# Mutating a minibinder against a Pedobacter AsnC family regulator

The binder covers a patch of an AsnC family transcriptional regulator from Pedobacter where an exposed β-strand edge runs beside a helix. The surface mixes nonpolar side chains with backbone groups available for hydrogen bonding.

Target sequence: MEPFKPDQTDIGILRLLQEDGKMPYKELAEKLGKSINPINERIKRLKAEGYISATVALLDLQKLGGTFIAFPHINLTNHLESTMSLFMAKMVEYPEVMECYHLTGHYDFMLKVVMPSMAHYNTFLKEKITILPYVGNVQSFLALSEVKRKMTYPYL

Starting binder, 89 residues: GTAIVTVRFNVGRNEFVLIFTVSSDEDDFEEQIEDRLDDQLDQFIELMDDPDLSPEELPITAELVDGGETTNYDVFIDPDERTIRVIRQ

Structure prediction before any mutation:
């Protein structure tokens, strides 16, 4: 059995659903020039194969009282693969870490952390980041405002 | 014109950095920095209530760059009076 690979219609579904995850299947079919039955079957397969990993509500945090957003830039004390893997596993585990990037340049990793306040952020750093023995220097850039937050991929 | 301000302070090994701009059209940089940081005053006061910090042990500095010229400031936050003072070094 051949591995599943999305075709152009599957990509069209993904493109539309990333913009509107609750788009009715009839509307999807109309926009893609297809009948409803193939669209429904394609979506089921895209979900089963993990191309659509979740459907969630996106919240407007400014209406909910705002948030504190910070971007900690982290150096590790060494670059052994075991150390890198331990750090990355912790970043995947921590729900406070919204994004984690392994960087080129002066810092090893950059995170996006969203917290209720600067004090909560400092507590998170102390209790969950700098307590890790392989974490070295941390420089936190604080967001003054969130100008744009886009969840869609424009080159799909 | 526009000047760039970088505000820095450390809590343990973590350096916090805020970067914003102010107008260089008038000679009131201290007041503009104070006004800008006032947006964060509640955040600073809450942070300073941390039992691991004393108010005198949170040195905050601001670096202003305008047309290649650098001016440094000390930033003093009084949590009781809820005031911010920016004083040129």
């Amino acid at each position: 059995m051949e591995p599943f690979k999305p075709d152009q219609t599957d990509i069209g579904i993904l493109r539309l659903l990333q913009e509107d995850g609750k788009m009715p299947y009839k509307e999807l079919a109309e926009k893609l020039g297809k009948s409803i039955n193939p669209i429904n079957e394609r979506i089921k397969r895209l979900k089963a194969e993990g191309y659509i990993s979740a459907t969630v509500a996106l919240l407007d945090l400014q209406k909910l009282g705002g948030t504190f957003i910070a971007f900690p830039h982290i150096n590790l004390t060494n670059h052994l693969e075991s150390t890198m893997s331990l750090f990355m596993a912790k970043m995947v585990e921590y729900p406070e870490v919204m994004e984690c990037y392994h960087l080129t340049g002066h810092y090893d990793f950059m995170l996006k952390v969203v917290m209720p306040s600067m004090a909560h952020y400092n507590t998170f750093l102390k209790e969950k980041i700098t307590i890790l023995p392989y974490v070295g220097n941390v420089q936190s850039f604080l967001a003054l405002s969130e100008v744009k937050r886009k969840m869609t991929y424009p080159y799909l | 014109g526009t000047a760039i301000v970088t505000v820095r302070f450390n809590v343990g090994r973590n350096e916090f950095v805020l970067i914003f701009t102010v107008s260089s059209d008038e000679d009131d940089f201290e007041e503009q920095i104070e006004d800008r940081l006032d947006d964060q005053l509640d955040q600073f006061i809450e942070l300073m209530d941390d039992p691991d910090l004393s108010p005198e042990e949170l040195p905050i500095t601001a670096e202003l760059v305008d047309g290649g010229e650098t001016t440094n400031y000390d930033v003093f936050i009084d949590p009781d009076e809820r005031t911010i003072r920016v004083i040129r070094q």

The binder's second strand pairs with the target strand around V138 to L142, and its first helix lies against the target near M118 and N122. All structures and binding effects here are computed predictions, with no laboratory measurement behind them.

Each mutant is made from, and compared with, the reference, meaning the best design so far. Mutations always refer to the binder.

## E15Y, F16A, V17A and Q43E

Binder strand residues E15 and V17 form backbone hydrogen bonds with the target strand, while F16 sits against target Y121, N122 and L142. On the helix, Q43 meets target S117 and M118. The result is a large predicted loss, with no reliable placement of the binder. Shrinking F16 and V17 probably removes packing around the paired strands, though the four effects cannot be separated.

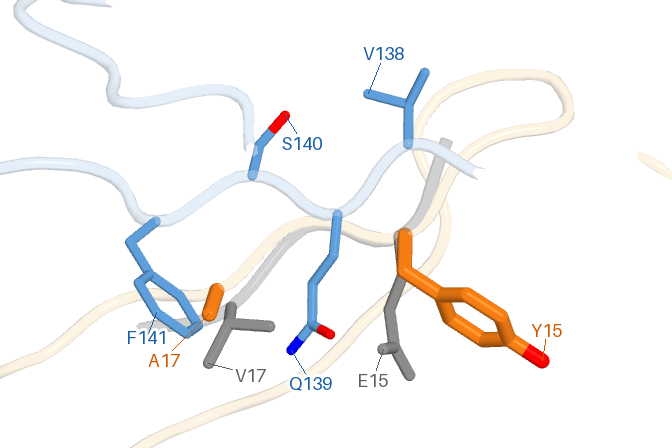
V17A and E15Y beside target V138 to F141, with old side chains gray, new ones orange and target residues blue. Dashes in these pictures mark polar contacts in a single prediction; only those that persist from model to model count as bonds in the text.

## N14G, L18R, I19M and L47Q

Strand residue N14 touches target L125 and V138, L18 touches L142, and I19 touches F141. Helix residue L47 rests on target M118 and N122. Predicted affinity decreases sharply, and no convincing complex forms. Arginine and glutamine bring polar groups to largely nonpolar contacts, and glycine may loosen the strand.

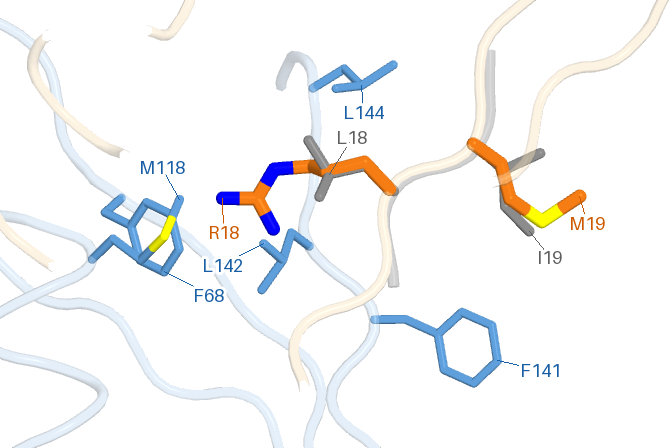
I19M and L18R, overlaid on the reference pose, near target M118, F141, L142 and L144.

## N14S, E15D, V17S and D52E

Three mutations fall on the pairing strand, where E15 hydrogen bonds to target Q139 and V17 packs against Q139 and F141. Loop residue D52 forms a salt bridge with target K126. The combination is computed to be unfavorable. Backbone pairing survives, but S14 and E52 only graze the target, and S17 replaces position 15 as the hydrogen-bond partner of Q139. Pairing alone appears insufficient when the surrounding contacts weaken.

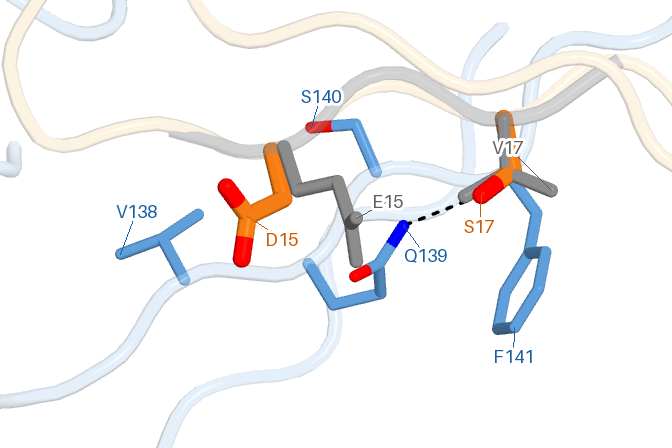
V17S and E15D alongside target V138, Q139, S140 and F141.

## N14I, E15H, V17W and I19M

All four positions line the binder strand, facing target L125 and V138 to L142. This mutant is predicted to be strongly deleterious and has no dependable bound arrangement. Tryptophan may crowd the space valine occupied beside Q139 and F141, but any of the mutations could contribute.

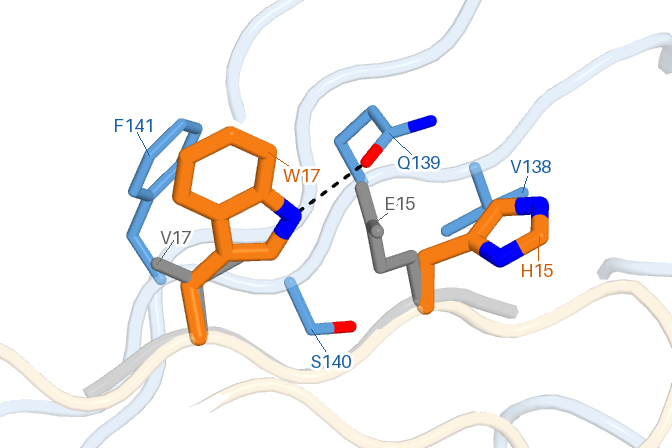
V17W and E15H with the target strand from V138 to F141.

## L18T and D50H

Strand residue L18 contacts target L142, and helix residue D50 pairs with the charge of target K126. Predicted affinity decreases. T18 touches L144 instead of L142, H50 trades the salt bridge for a hydrogen bond to target T123, and binder F9 loses M118. Reduced nonpolar coverage and the missing charge pair are both plausible causes.

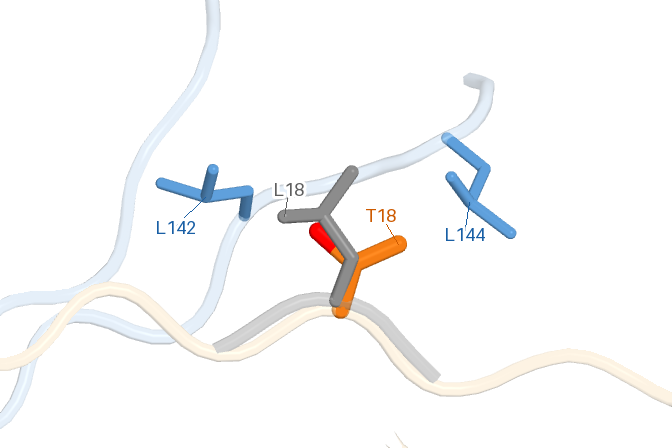
L18T near target L142 and L144.

## V11A and F20G

V11, on the binder's first strand, touches target N122, while F20 on the second covers L144. A large predicted loss follows, and the binder's position becomes uncertain. Both mutations strip away nonpolar bulk, and glycine favors strands poorly, so the binder's own fold may also suffer.

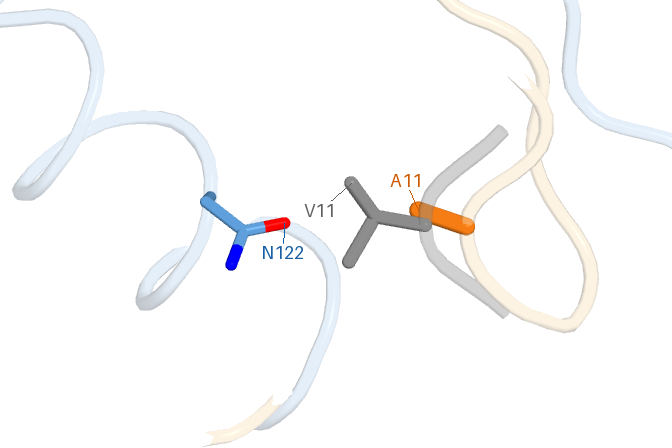
V11A beside target N122.

## N14F and E31R

N14 lies against target L125 and V138, whereas helix residue E31 has no lasting target contact. The pair is predicted to be neutral. F14 keeps both neighbors and adds T130, but binder R13 loses its hydrogen bonds to the backbone of target T130 and V135. The extra packing may simply offset the lost polar contacts.

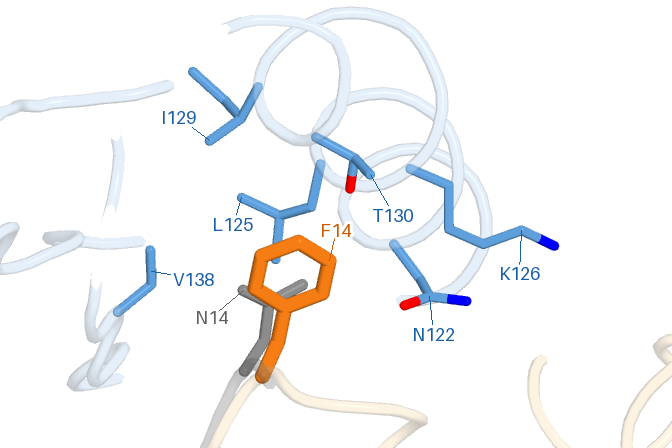
N14F among target L125, T130, V138 and their neighbors.

## L18I and R36T

L18 packs against target L142, and helix residue R36 only brushes L144. The mutant gives a predicted gain and becomes the reference. I18 spans both target leucines, binder Q40 also reaches L144, and T36 stays clear of the interface. Isoleucine branches near the backbone, which suits a strand, and offers more nonpolar surface than the threonine tried earlier. That is a likely explanation, although R36T may help too.

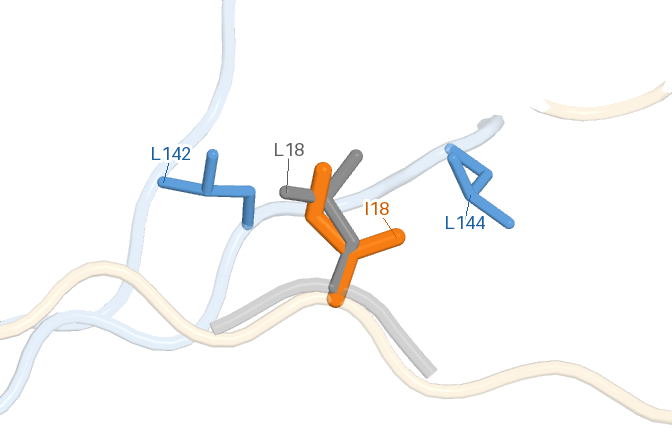
L18I next to target L142 and L144.

## Q43N and P51L

On the binder helix, Q43 touches target S117 and M118 and hydrogen bonds to the M118 backbone. P51 makes no regular contact. Predicted affinity increases, so both mutations are carried forward.

The shorter N43 keeps the hydrogen bond and contacts target F68 in place of S117, while L51 just reaches N122. Binder F44 now meets M118 and D50 meets A119, although the Q40 contact and the D52 salt bridge disappear. Asparagine may fit more snugly, and removing proline may let the helix settle differently.

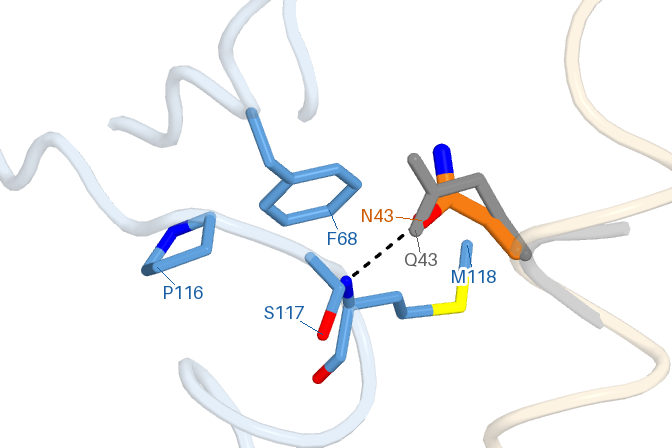
Q43N near target F68, P116, S117 and M118.

## R13K, N14E, E15A and F44Y

Loop residue R13 hydrogen bonds to the backbone of target T130, V135 and G136. N14 touches L125 and V138, E15 bonds to Q139, and helix residue F44 contacts M118. The set is computed to be highly unfavorable. Y44 retains its contact, but K13 merely skims the target, E14 turns toward T130, and A15 keeps only backbone pairing. Lysine preserves the positive charge yet probably cannot reproduce arginine's spread of hydrogen-bond donors.

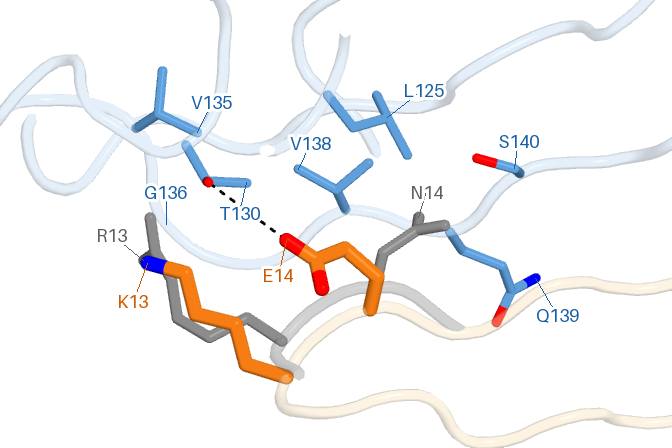
R13K and N14E near target L125, T130, V135, G136 and V138.

## F16L and E46V

F16 reaches from the binder strand to target Y121, N122 and L142. Helix residue E46 hydrogen bonds to target S117 and touches A119. These mutations are predicted to be deleterious. L16 no longer reaches N122, and V46 loses the hydrogen bond and most contact with A119. Leucine may underfill the space, and valine is a poor helix former.

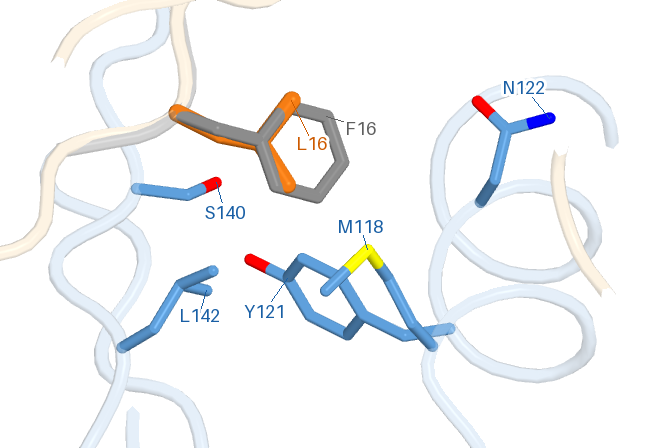
F16L among target Y121, N122, L142 and nearby residues.

## F9W, S23D, D28N and I87V

F9, on the first strand, contacts target M118. Binder S23, D28 and I87 have no consistent target partners. The mutant is predicted to be beneficial and takes over as the reference. W9 touches both M118 and L142, though binder F44 loses M118. The larger ring plausibly bridges these nonpolar side chains. The other three positions remain off the interface, but indirect effects cannot be excluded.

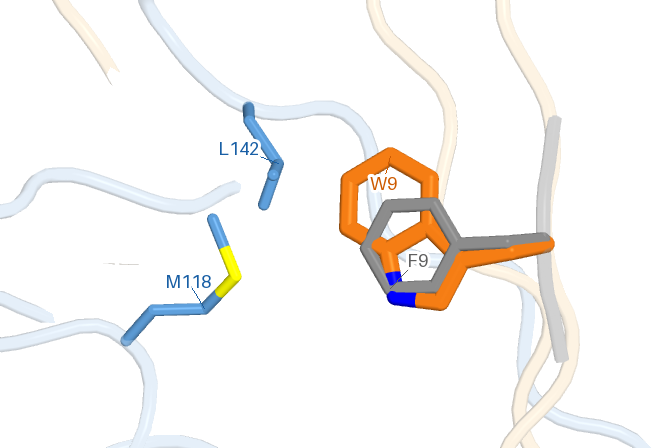
F9W beside target M118 and L142.

## N14D, F16L, D50Y and L51M

In this reference, N14 hydrogen bonds to target S140 besides touching L125 and V138. F16 contacts Y121, N122 and L142, D50 rests on A119, and L51 grazes N122. Predicted affinity decreases steeply. L16 again loses N122, as does M51, yet D14 keeps its partners and Y50 adds a hydrogen bond to T123. The contacts do not explain so large a drop, though placing a charge beside L125 and V138 could be costly.

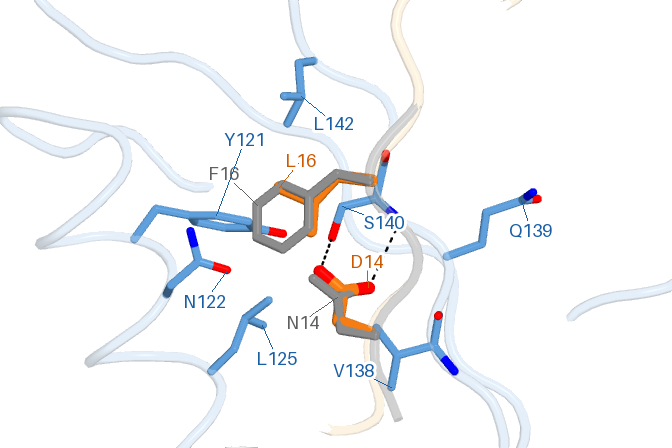
N14D and F16L near target Y121, N122, L125, V138, S140 and L142.

## R13Y and E15S

R13 bonds to the target backbone at T130, V135 and G136, and the E15 side chain bonds to Q139. Replacing both brings a large predicted loss. Y13 makes only slight contact with V138, and S15 retains just the backbone pairing. Losing these side-chain hydrogen bonds together probably leaves this end of the strand poorly anchored.

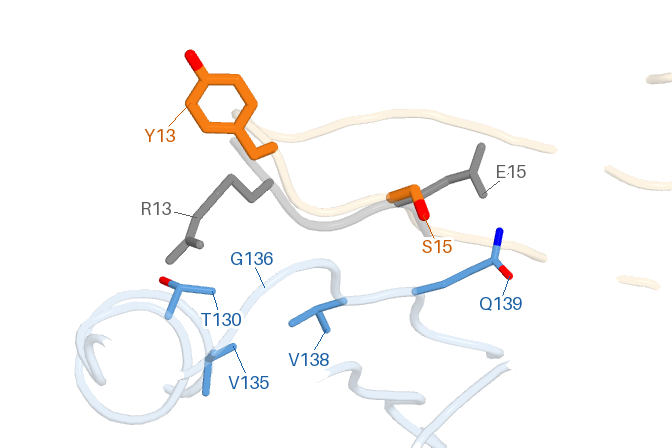
E15S and R13Y with target T130, V135, G136, V138 and Q139.

## W9F, N43Q, D50S and T61V

W9 spans target M118 and L142, N43 contacts F68 and M118, and D50 touches A119. T61, on the third strand, lies off the interface. The outcome is a predicted loss. F9 hardly reaches M118, Q43 returns from F68 to S117, and S50 only brushes A119. This supports the value of W9 and N43 without isolating either.

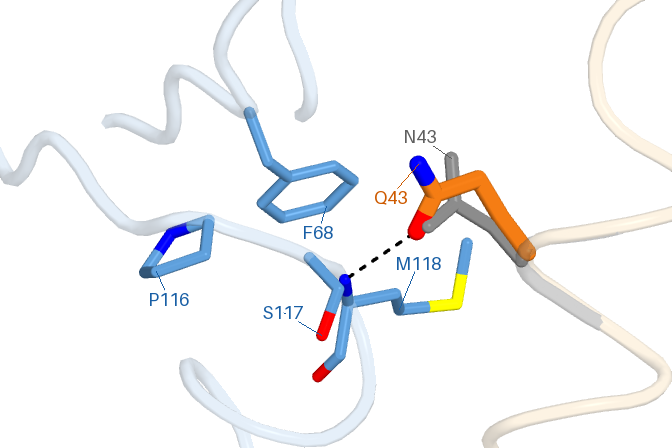
N43Q beside target F68, P116, S117 and M118.

## F16E, F20I, E46S and L47E

On the strand, F16 contacts target Y121, N122 and L142, and F20 covers L144. On the helix, E46 touches A119, and L47 meets M118 and N122. The mutant is computed to be very unfavorable. Both new glutamates hydrogen bond to N122, but E16 loses Y121, I20 and S46 make only faint contact, and binder N43 loses F68 and its hydrogen bond. The new bonds probably cannot repay the cost of burying charge and giving up packing.

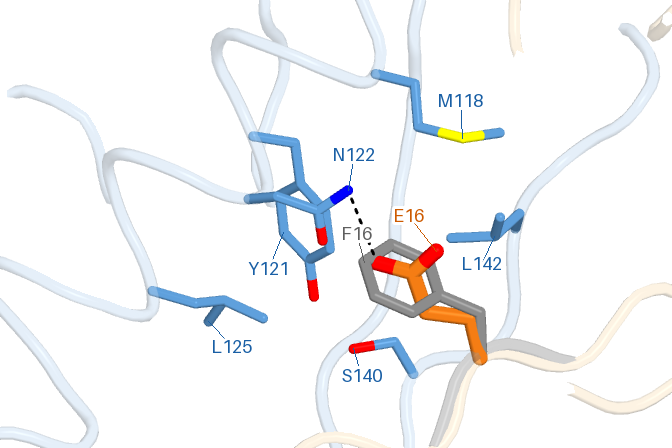
F16E among target M118, Y121, N122, L125, S140 and L142.

## N14A and D50S

N14 touches target L125 and V138 and hydrogen bonds to S140, while D50 lies against A119. Predicted affinity decreases greatly. A14 keeps only V138, and S50 scarcely meets A119. D50S also appeared in a milder loss from this same reference, which points tentatively to N14A. Since phenylalanine was tolerated earlier, position 14 may need adequate packing more than a particular hydrogen bond.

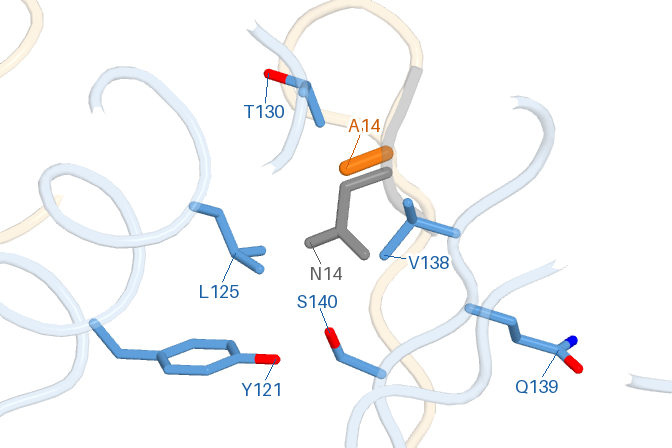
N14A near target L125, V138, S140 and surrounding residues.

## R13I, E46A, D50W and L51K

R13 hydrogen bonds to the target backbone, helix residues E46 and D50 touch A119, and L51 lightly contacts N122. The combination is predicted to be severely deleterious. W50 spreads over target A119, N122 and T123, but I13 only packs against T130, A46 loses contact, and K51 approaches the like charge of target K126. Binder F20, N43 and L47 also lose interactions. Missing hydrogen bonds and charge repulsion likely outweigh the added packing.

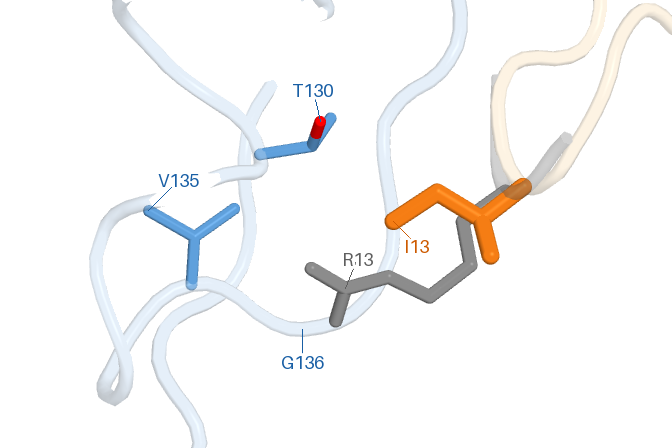
R13I near target T130, V135 and G136.

## What this target wants from a binder

The best design carries F9W, L18I, S23D, D28N, R36T, Q43N, P51L and I87V. It shows a large predicted gain over the start, and its interface is modelled with confidence.

Final sequence: GTAIVTVRWNVGRNEFVIIFTVDSDEDNFEEQIEDTLDDQLDNFIELMDDLDLSPEELPITAELVDGGETTNYDVFIDPDERTIRVVRQ

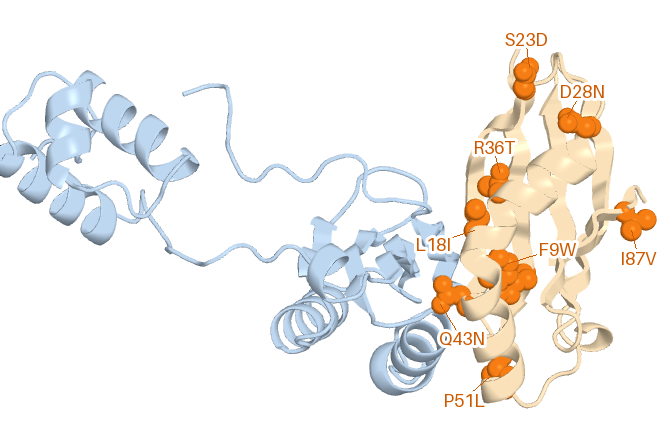
The final complex, with the target pale blue, the binder pale orange and side chains that differ from the start as orange spheres.

The predictions favor a binder strand that pairs with target V138, S140 and L142 through the backbones of E15 and V17. At one end, they favor R13 for bonding to the target backbone, N14 or possibly a larger uncharged residue against L125 and V138, and E15 for reaching Q139.

Elsewhere they mostly favor nonpolar side chains: W9 and I18 across target M118, L142 and L144, aromatic F16 against Y121, V17 and I19 on F141, F20 on L144, and V11 on N122. On the helix, they favor the short amide of N43 near F68 and the M118 backbone, L47 against M118 and N122, and E46 and D50 beside A119.

They disfavor shrinking the packing residues, replacing R13, putting charges into nonpolar contacts and placing a positive charge near target K126. Because mutations were made in groups, these preferences are inferred from patterns across mutants, and any single one remains uncertain.